Student: The target is a parallel beta helix pectate lyase-like protein from Collimonas sp. PA-H2: MTIHAGWRGVVMGGGGNVLRDSTIDVDGHTAVYMYGPGSIIENNTIIIHRNGDAKPFDAAIKLRDAHGAVVRNNRIIYKGGWLGKAPAAVNLLDSTDVLIEGNTVENFDKLVRINGDSKYAEKDNSLK

The starting antibody Fv, numbered sequentially along each chain, is: VH: QVQLVQSGAEVKKPGSSVKVSCKASGGTFSDYDYSWVRQAPGQGLEWMGGIILSVDVTNYAQKFQGRVTITADESTSTAYMELSSLRSEDTAVYYCAREDGFTTRSFALDIWGQGTMVTVSS VL: DIQMTQSPSTLSASVGDRVTITCRASQSIDRQLAWYQQKPGKAPKLLIYKASKLESGVPSRFSGSGSGTEFTLTISSLQPDDFATYYCQQEFNFPWTFGGGTKVEIK

Predicted starting complex, target first:
Amino acid sequence: MTIHAGWRGVVMGGGGNVLRDSTIDVDGHTAVYMYGPGSIIENNTIIIHRNGDAKPFDAAIKLRDAHGAVVRNNRIIYKGGWLGKAPAAVNLLDSTDVLIEGNTVENFDKLVRINGDSKYAEKDNSLK
Amino acid sequence: QVQLVQSGAEVKKPGSSVKVSCKASGGTFSDYDYSWVRQAPGQGLEWMGGIILSVDVTNYAQKFQGRVTITADESTSTAYMELSSLRSEDTAVYYCAREDGFTTRSFALDIWGQGTMVTVSS
Amino acid sequence: DIQMTQSPSTLSASVGDRVTITCRASQSIDRQLAWYQQKPGKAPKLLIYKASKLESGVPSRFSGSGSGTEFTLTISSLQPDDFATYYCQQEFNFPWTFGGGTKVEIK
């Protein structure tokens, strides 16, 4: 029997993955973790609720070794209540040629956090 | 000083279950991902599954889907692997191993436990 | 699943020899490949990650190269401590998969 507890994030690897037109609703942790080149995350609604365990997390979307990834036209919302903002909407780890455009981001300190050898371009994003 | 210390060897009968523990010390447990890899006598390495703590997700190799359960207890810095419906073919050394999630690292398994021998015999 | 094929399965060599071990992936895995060394009765030890990056503390006589589907591990001058079994592992997509191993034996 496979155990899947609570509201789990989406994990995709192997490159060329597409997550689009989806609602991802998670409790107090990273919603999307993709690794490998050519990943596309577009037209999604991503909601992160603060769960009662106050477990720290670093981003709504985490991209690793995600060369050429596109994060486009997503609505990304942290519902932290009185505890304030989450650190970042997107965390890039060793990811180059990334395009982050047209996203609406609510209740995060920053749009993008960079780790390792990462490079990205951003265009037409809204941070509220 | 980072170490993964596994529970001791076990002898089991067919049809039973085994639960192997893997205690991490010398680091922040939740910053890493953990995998379970087994090795039958004289055979190669076989990945069974792992847990990605940052997204609270487990992944299993299809061969073990339905028989393996991987969990973690952050308060004790311990990962667990439970394998049910044991058969003689499950006789192997079971390793836990850590993936380094820090920058510039791959999914490579940089720290390994000492291994737990599980013997399944009638 | 991504199959990893190692060759040779067994290799006999003398101290001082240059040793080359090959690993082939069933599909492109970019540079997402690790190499491990395992001695009898011991856990595997990481040598190389991302195809060519040397893990801290690993002697410089070890090197890795390749991308896509073809990869090599090279030991430039074999030492007594290097007689062991070597495994490649792809780190491109779940499930993680290992090559069948290459045992390096004293000639």
């Amino acid at each position: 029997m496979t155990i899947h507890a609570g509201w789990r994030g989406v994990v995709m690897g192997g490159g060329g993955n597409v997550l689009r037109d989806s609602t991802i609703d998670v409790d107090g942790h990273t919603a999307v973790y993709m690794y490998g080149p050519g990943s596309i995350i577009e037209n999604n609604t991503i909601i992160i609720h603060r769960n009662g365990d106050a477990k720290p997390f670093d981003a709504a979307i985490k991209l690793r070794d995600a060369h050429g990834a596109v994060v486009r036209n997503n609505r990304i919302i942290y519902k932290g209540g009185w505890l304030g903002k989450a650190p970042a909407a997107v965390n890039l780890l060793d990811s180059t040629d990334v395009l982050i455009e047209g996203n609406t981001v609510e209740n995060f300190d920053k749009l993008v956090r960079i780790n390792g050898d990462s490079k990205y371009a951003e265009k037409d994003n809204s941070l509220k | 000083q980072v170490q993964l210390v596994q529970s001791g060897a076990e002898v089991k009968k067919p049809g039973s279950s085994v639960k192997v523990s893997c205690k991490a010390s010398g680091g922040t447990f939740s910053d890493y991902d953990y995998s379970w890899v087994r090795q039958a006598p004289g055979q190669g390495l076989e990945w069974m599954g792992g847990i990605i703590l940052s997204v609270d997700v487990t992944n299993y190799a299809q061969k073990f889907q339905g028989r393996v359960t991987i969990t973690a207890d952050e308060s004790t810095s311990t990962a667990y692997m439970e394998l049910s419906s044991l058969r003689s073919e499950d006789t192997a050394v079971y390793y836990c191993a850590r993936e380094d999630g820090f920058t510039t690292r791959s999914f490579a398994l940089d720290i390994w436990g000492q291994g737990t021998m599980v013997t399944v015999s009638s | 699943d991504i199959q990893m094929t190692q060759s040779p399965s067994t290799l006999s060599a003398s101290v001082g020899d240059r040793v080359t071990i090959t690993c082939r992936a069933s599909q492109s895995i970019d540079r997402q490949l690790a190499w491990y060394q395992q001695k009898p009765g011991k856990a595997p030890k990481l040598l190389i990650y991302k195809a060519s990056k040397l893990e801290s503390g690993v002697p410089s006589r070890f090197s890795g190269s390749g991308s896509g589907t073809e990869f090599t591990l090279t030991i430039s001058s074999l030492q007594p401590d290097d007689f062991a079994t070597y495994y490649c592992q792809q780190e491109f997509n779940f499930p993680w998969t290992f090559g069948g191993g290459t045992k390096v034996e004293i000639k």

All structures and outcomes here are computed predictions, with no binding measured.

In the first round, where does H:T104S + L:F94L, on the heavy and light chains respectively, stand relative to the start?

Tutor: Ahead in predicted binding, so it becomes the running best. In CDR-H3, H:Thr104 rests against target Gly116, whereas the smaller serine only grazes target Arg64 and Leu93. In CDR-L3, L:Phe94 packs against target Tyr35, while leucine makes a backbone hydrogen bond to it. H:Arg105 also trades a backbone hydrogen bond to target Arg64 for a salt bridge with target Asp94. Neither substitution can be credited alone.

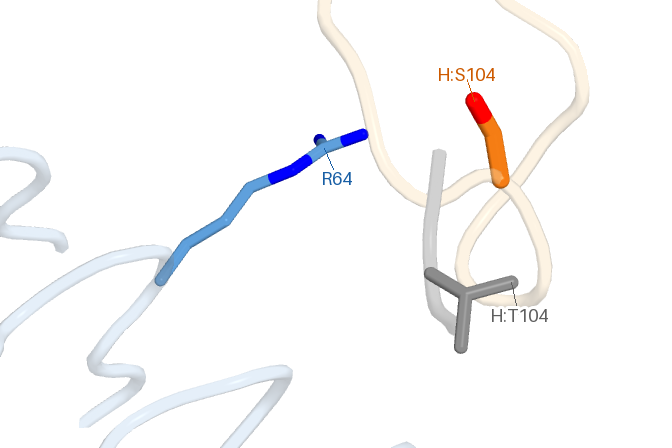
H:T104S near target Arg64, with the old binder laid onto the new pose, the old side chain gray, the new orange and the target blue. Only one of the repeated predictions is pictured each time, with dashes for its possible hydrogen bonds; only those that persist from model to model count as bonds in the text.

Student: How would binding shift with H:S54Q + H:S104D?

Tutor: It is predicted to weaken. H:Ser54 in CDR-H2 bonds backbone to backbone with target Thr30, but the longer glutamine only brushes that area. H:Asp104 stays peripheral, while neighbouring H:Arg105 loses its bridge to target Asp94, perhaps because the added negative charge suits that acidic spot poorly.

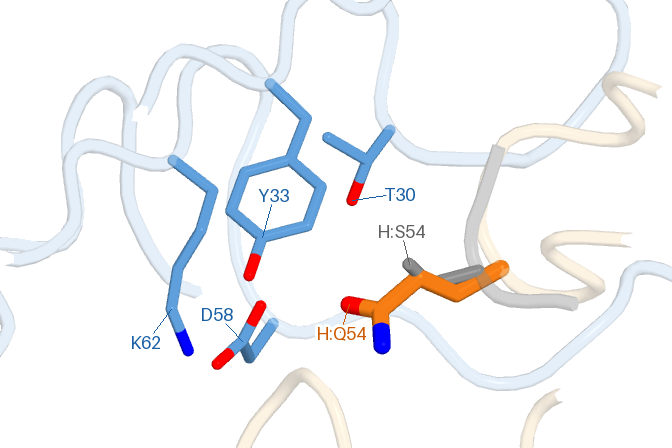
H:S54Q with target Thr30, Tyr33, Asp58 and Lys62.

Student: If H:S30E + H:D31A + L:Q32R were the only difference from the running best, would binding remain the same?

Tutor: No, predicted binding increases greatly, and all three carry forward. Two previously idle CDR-H1 positions now lie against target Phe57, and H:Glu30 also forms a salt bridge with target Lys55. In CDR-L1, L:Gln32 hardly reaches target Asp65, whereas arginine packs against it and pairs with its charge. These gains seem to outweigh the loss of H:Arg105's salt bridges.

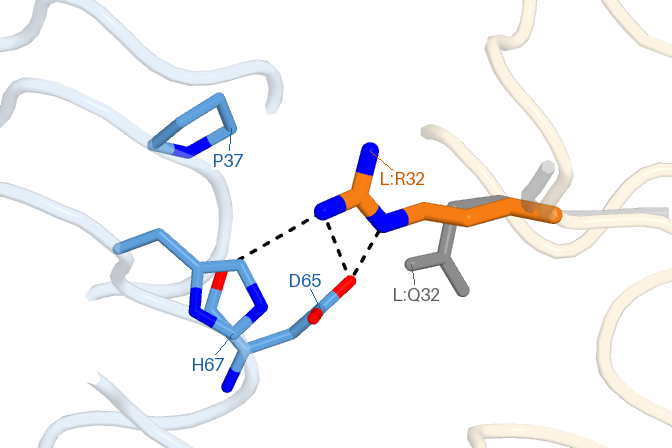
L:Q32R with target Pro37, Asp65 and His67.

Student: Where does H:D33P + H:D100G + L:R32P stand against the running best?

Tutor: Far behind in predicted binding. L:Pro32 cannot bridge to target Asp65, H:Gly100 loses a backbone hydrogen bond to target Arg64, and H:Pro33 loses a faint contact there. The pose shifts, pulling H:Glu30 and H:Ala31 off their partners. Two rigid prolines and a flexible glycine may also reshape the loops.

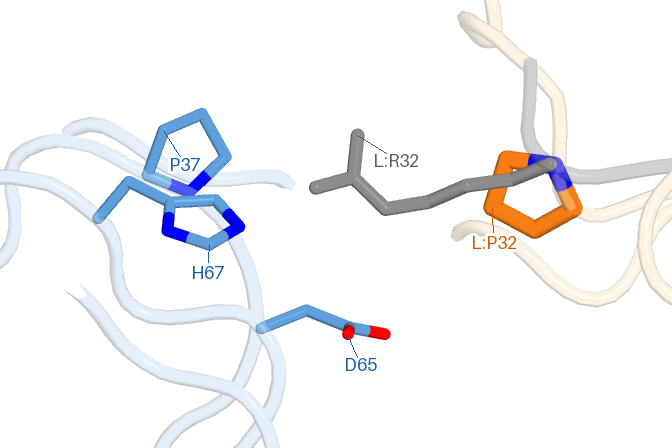
L:R32P with target Pro37, Asp65 and His67.

Student: How would binding shift if the binder took on H:V55Q + H:E99Q?

Tutor: It is expected to weaken sharply. H:Val55 nestles among target Gly9, Val11 and Thr30, and H:Glu99 pairs with target Arg64. The variant has no reliable placement, so I can only infer that glutamine is too polar for the first site, lacks the charge for the second, or both.

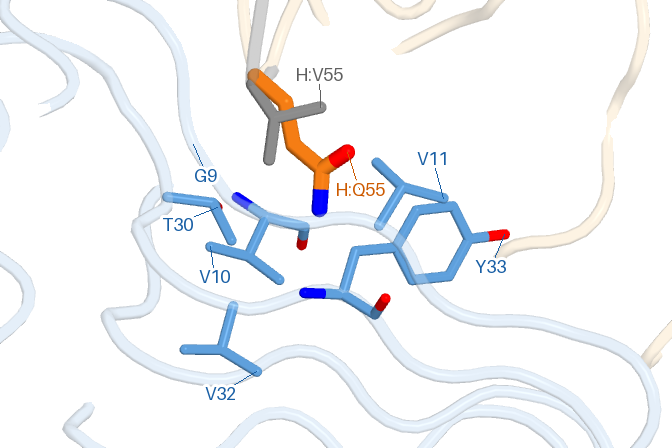
H:V55Q laid onto the earlier pose, near target Gly9, Val11 and Thr30.

Student: With only H:D33I + L:N93K changed, would binding stay the same?

Tutor: No, it falls steeply in the prediction. H:Asp33 only skims target Arg64, but L:Asn93 hydrogen bonds to target Tyr35. A long, charged lysine may not reproduce that short amide's bond, though the new pose is too uncertain to tell.

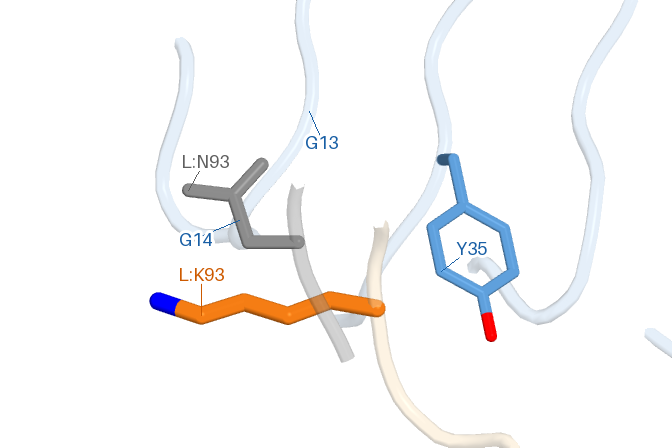
L:N93K with target Gly13, Gly14 and Tyr35.

Student: Where does the next round, H:R105K + L:N93R, stand?

Tutor: Far behind the running best, as modelled, and without a dependable pose. H:Arg105 has no steady contact by now, and lysine keeps its charge. That makes replacing L:Asn93, the partner of target Tyr35, the likelier cause.

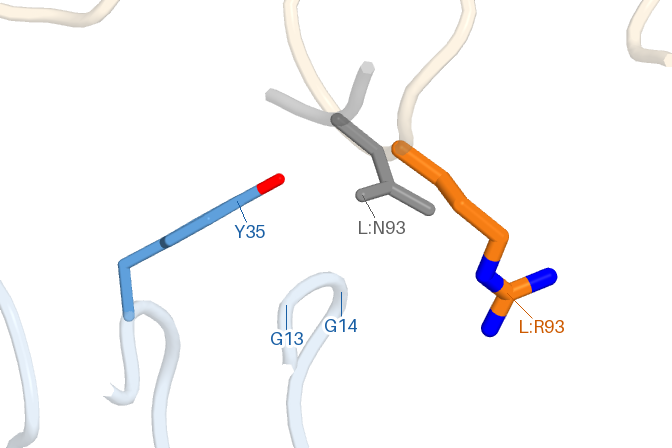
L:N93R with target Gly13, Gly14 and Tyr35.

Student: What would H:E30Y + H:S106T do to binding?

Tutor: The prediction is weaker binding. H:Tyr30 leans on target His29, giving up glutamate's bridge to target Lys55 and its contact with target Phe57. H:Thr106 keeps serine's backbone hydrogen bond to target Arg64, so the lost glutamate looks more responsible.

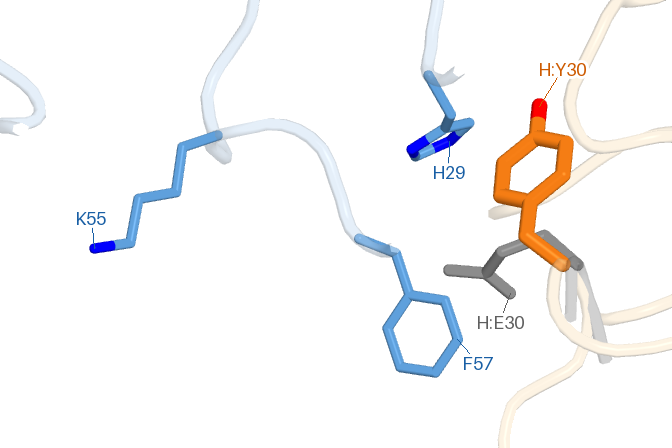
H:E30Y with target His29, Lys55 and Phe57.

Student: Would binding be unchanged by H:L53P + H:S106R?

Tutor: No, computed binding decreases greatly. The binder adopts a different pose, losing H:Leu53's light touch on target His29 and H:Ser106's bond to target Arg64. Neither new residue finds a steady partner. Proline may distort CDR-H2, or arginine may be too large and positive beside target Arg64.

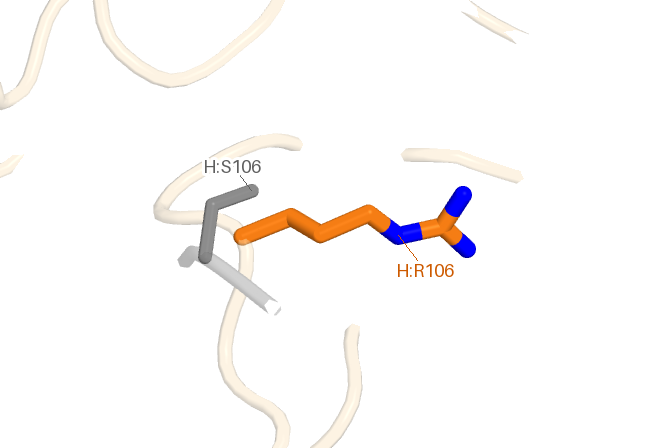
H:S106R, with the old binder laid onto the new pose and no target residue close enough to draw.

Student: How does H:D56N + H:F102R compare with the running best?

Tutor: It is predicted to fall far behind. Neutral H:Asn56 loses aspartate's salt bridge with target Arg8. H:Phe102 packs against target Phe57, an aromatic pairing, while arginine merely brushes target Lys62 and Leu93. Both substitutions make the binder more positive near basic target residues, which plausibly hurts.

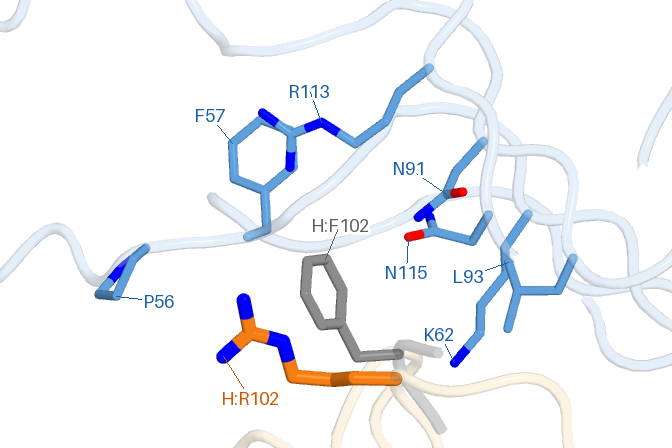
H:F102R with target residues including Phe57, Lys62 and Leu93.

Student: How would binding respond to H:A31V + L:N93R?

Tutor: It is expected to weaken greatly, and no trustworthy pose emerges. Branched valine might crowd target Phe57 where H:Ala31 fits, but L:Asn93, with its bond to target Tyr35, is replaced too, so valine's own effect is unknown.

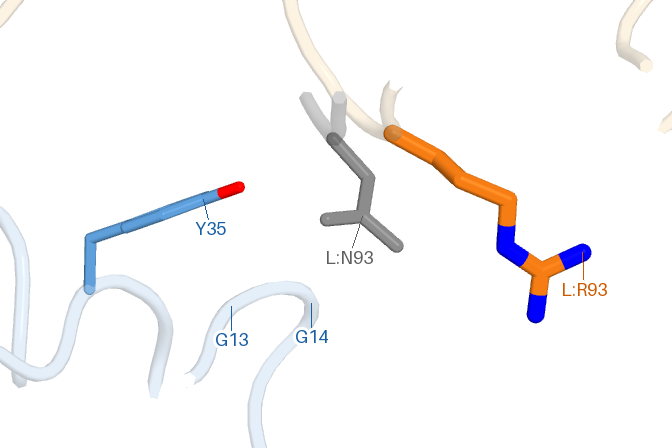
L:N93R laid onto the earlier pose, near target Gly13, Gly14 and Tyr35.

Student: If H:L53I + L:N93D were the only difference, would binding hold steady?

Tutor: No, modelled binding drops sharply, leaving the pose unresolved. H:Leu53 scarcely meets target His29, and isoleucine is a modest change. Aspartate matches L:Asn93 in size but is charged and lacks its side-chain hydrogen bond donor, suggesting that the amide itself matters near target Tyr35.

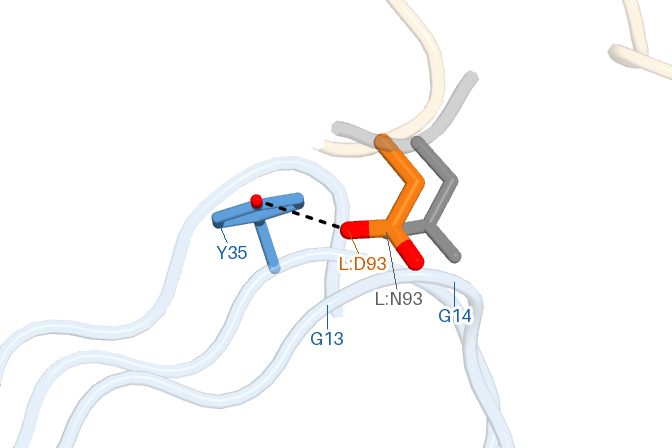
L:N93D with target Gly13, Gly14 and Tyr35.

Student: Where does H:D100N + H:S104D + L:N93R stand?

Tutor: Far behind the running best in predicted binding. Beforehand, H:Asp100 bonds to target Arg64, H:Ser104 grazes target Asp94, and L:Asn93 bonds to target Tyr35. All three substitutions alter charge, but without a credible pose, contacts cannot apportion the loss.

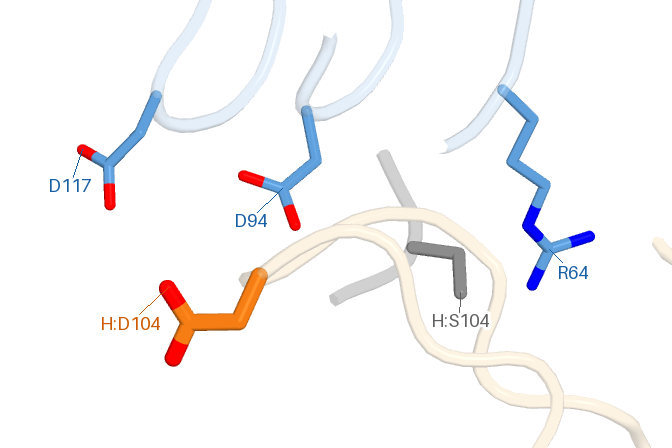
H:S104D laid onto the earlier pose, near target Arg64, Asp94 and Asp117.

Student: How would binding shift with H:E30D + H:D33Y + H:S54F?

Tutor: It is predicted to weaken greatly. H:Phe54 packs against target Thr30, Tyr33 and Lys62, but forfeits serine's hydrogen bonds to target His29, Thr30 and Lys62. The shorter H:Asp30 keeps the bridge to target Lys55 yet loses target Phe57, and H:Tyr33 makes no steady contact. The added packing apparently cannot repay these losses.

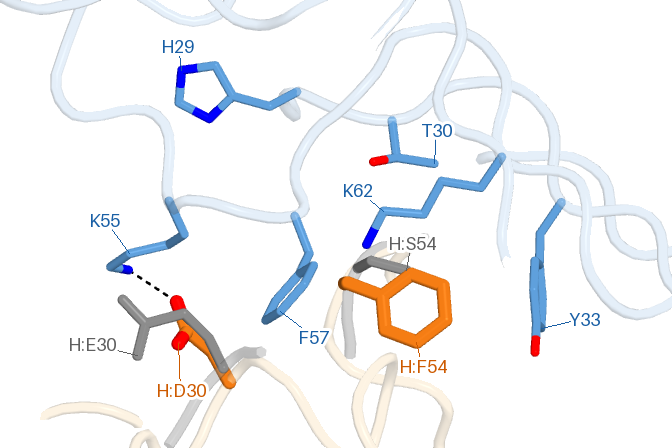
H:S54F + H:E30D with target His29, Thr30, Tyr33, Lys55, Phe57 and Lys62.

Student: Which design is best overall?

Tutor: The one from round three, predicted to bind far better than the start, with a confidently modelled interface. It carries H:S30E + H:D31A + H:T104S + L:Q32R + L:F94L: VH: QVQLVQSGAEVKKPGSSVKVSCKASGGTFEAYDYSWVRQAPGQGLEWMGGIILSVDVTNYAQKFQGRVTITADESTSTAYMELSSLRSEDTAVYYCAREDGFTSRSFALDIWGQGTMVTVSS VL: DIQMTQSPSTLSASVGDRVTITCRASQSIDRRLAWYQQKPGKAPKLLIYKASKLESGVPSRFSGSGSGTEFTLTISSLQPDDFATYYCQQEFNLPWTFGGGTKVEIK

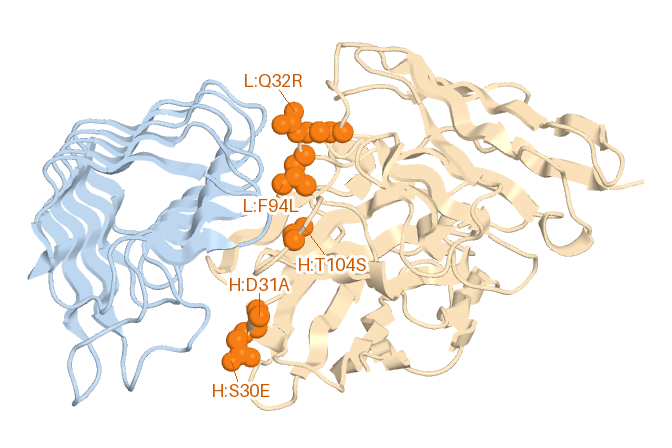
The final complex, with the target pale blue, the binder pale orange and side chains that differ from the start as orange spheres.

Student: What does this target want from a binder?

Tutor: Substitutions always come in groups here, so individual preferences are inferred. The predictions favor matched charges: acidic H:Glu30, H:Asp56 and H:Glu99 facing target Lys55, Arg8 and Arg64, and basic L:Arg32 and L:Lys50 facing target Asp65 and Asp94. They favor small H:Ala31 and aromatic H:Phe102 against target Phe57, and nonpolar H:Val55 against target Val11. Compact polar residues suit the hydrogen bonding sites: H:Ser54, H:Ser106 and especially L:Asn93, since every variant replacing that asparagine loses a reliable pose. They disfavor charge at L:93, bulk at H:54, prolines in the loop positions tried, and removing the charges behind those salt bridges.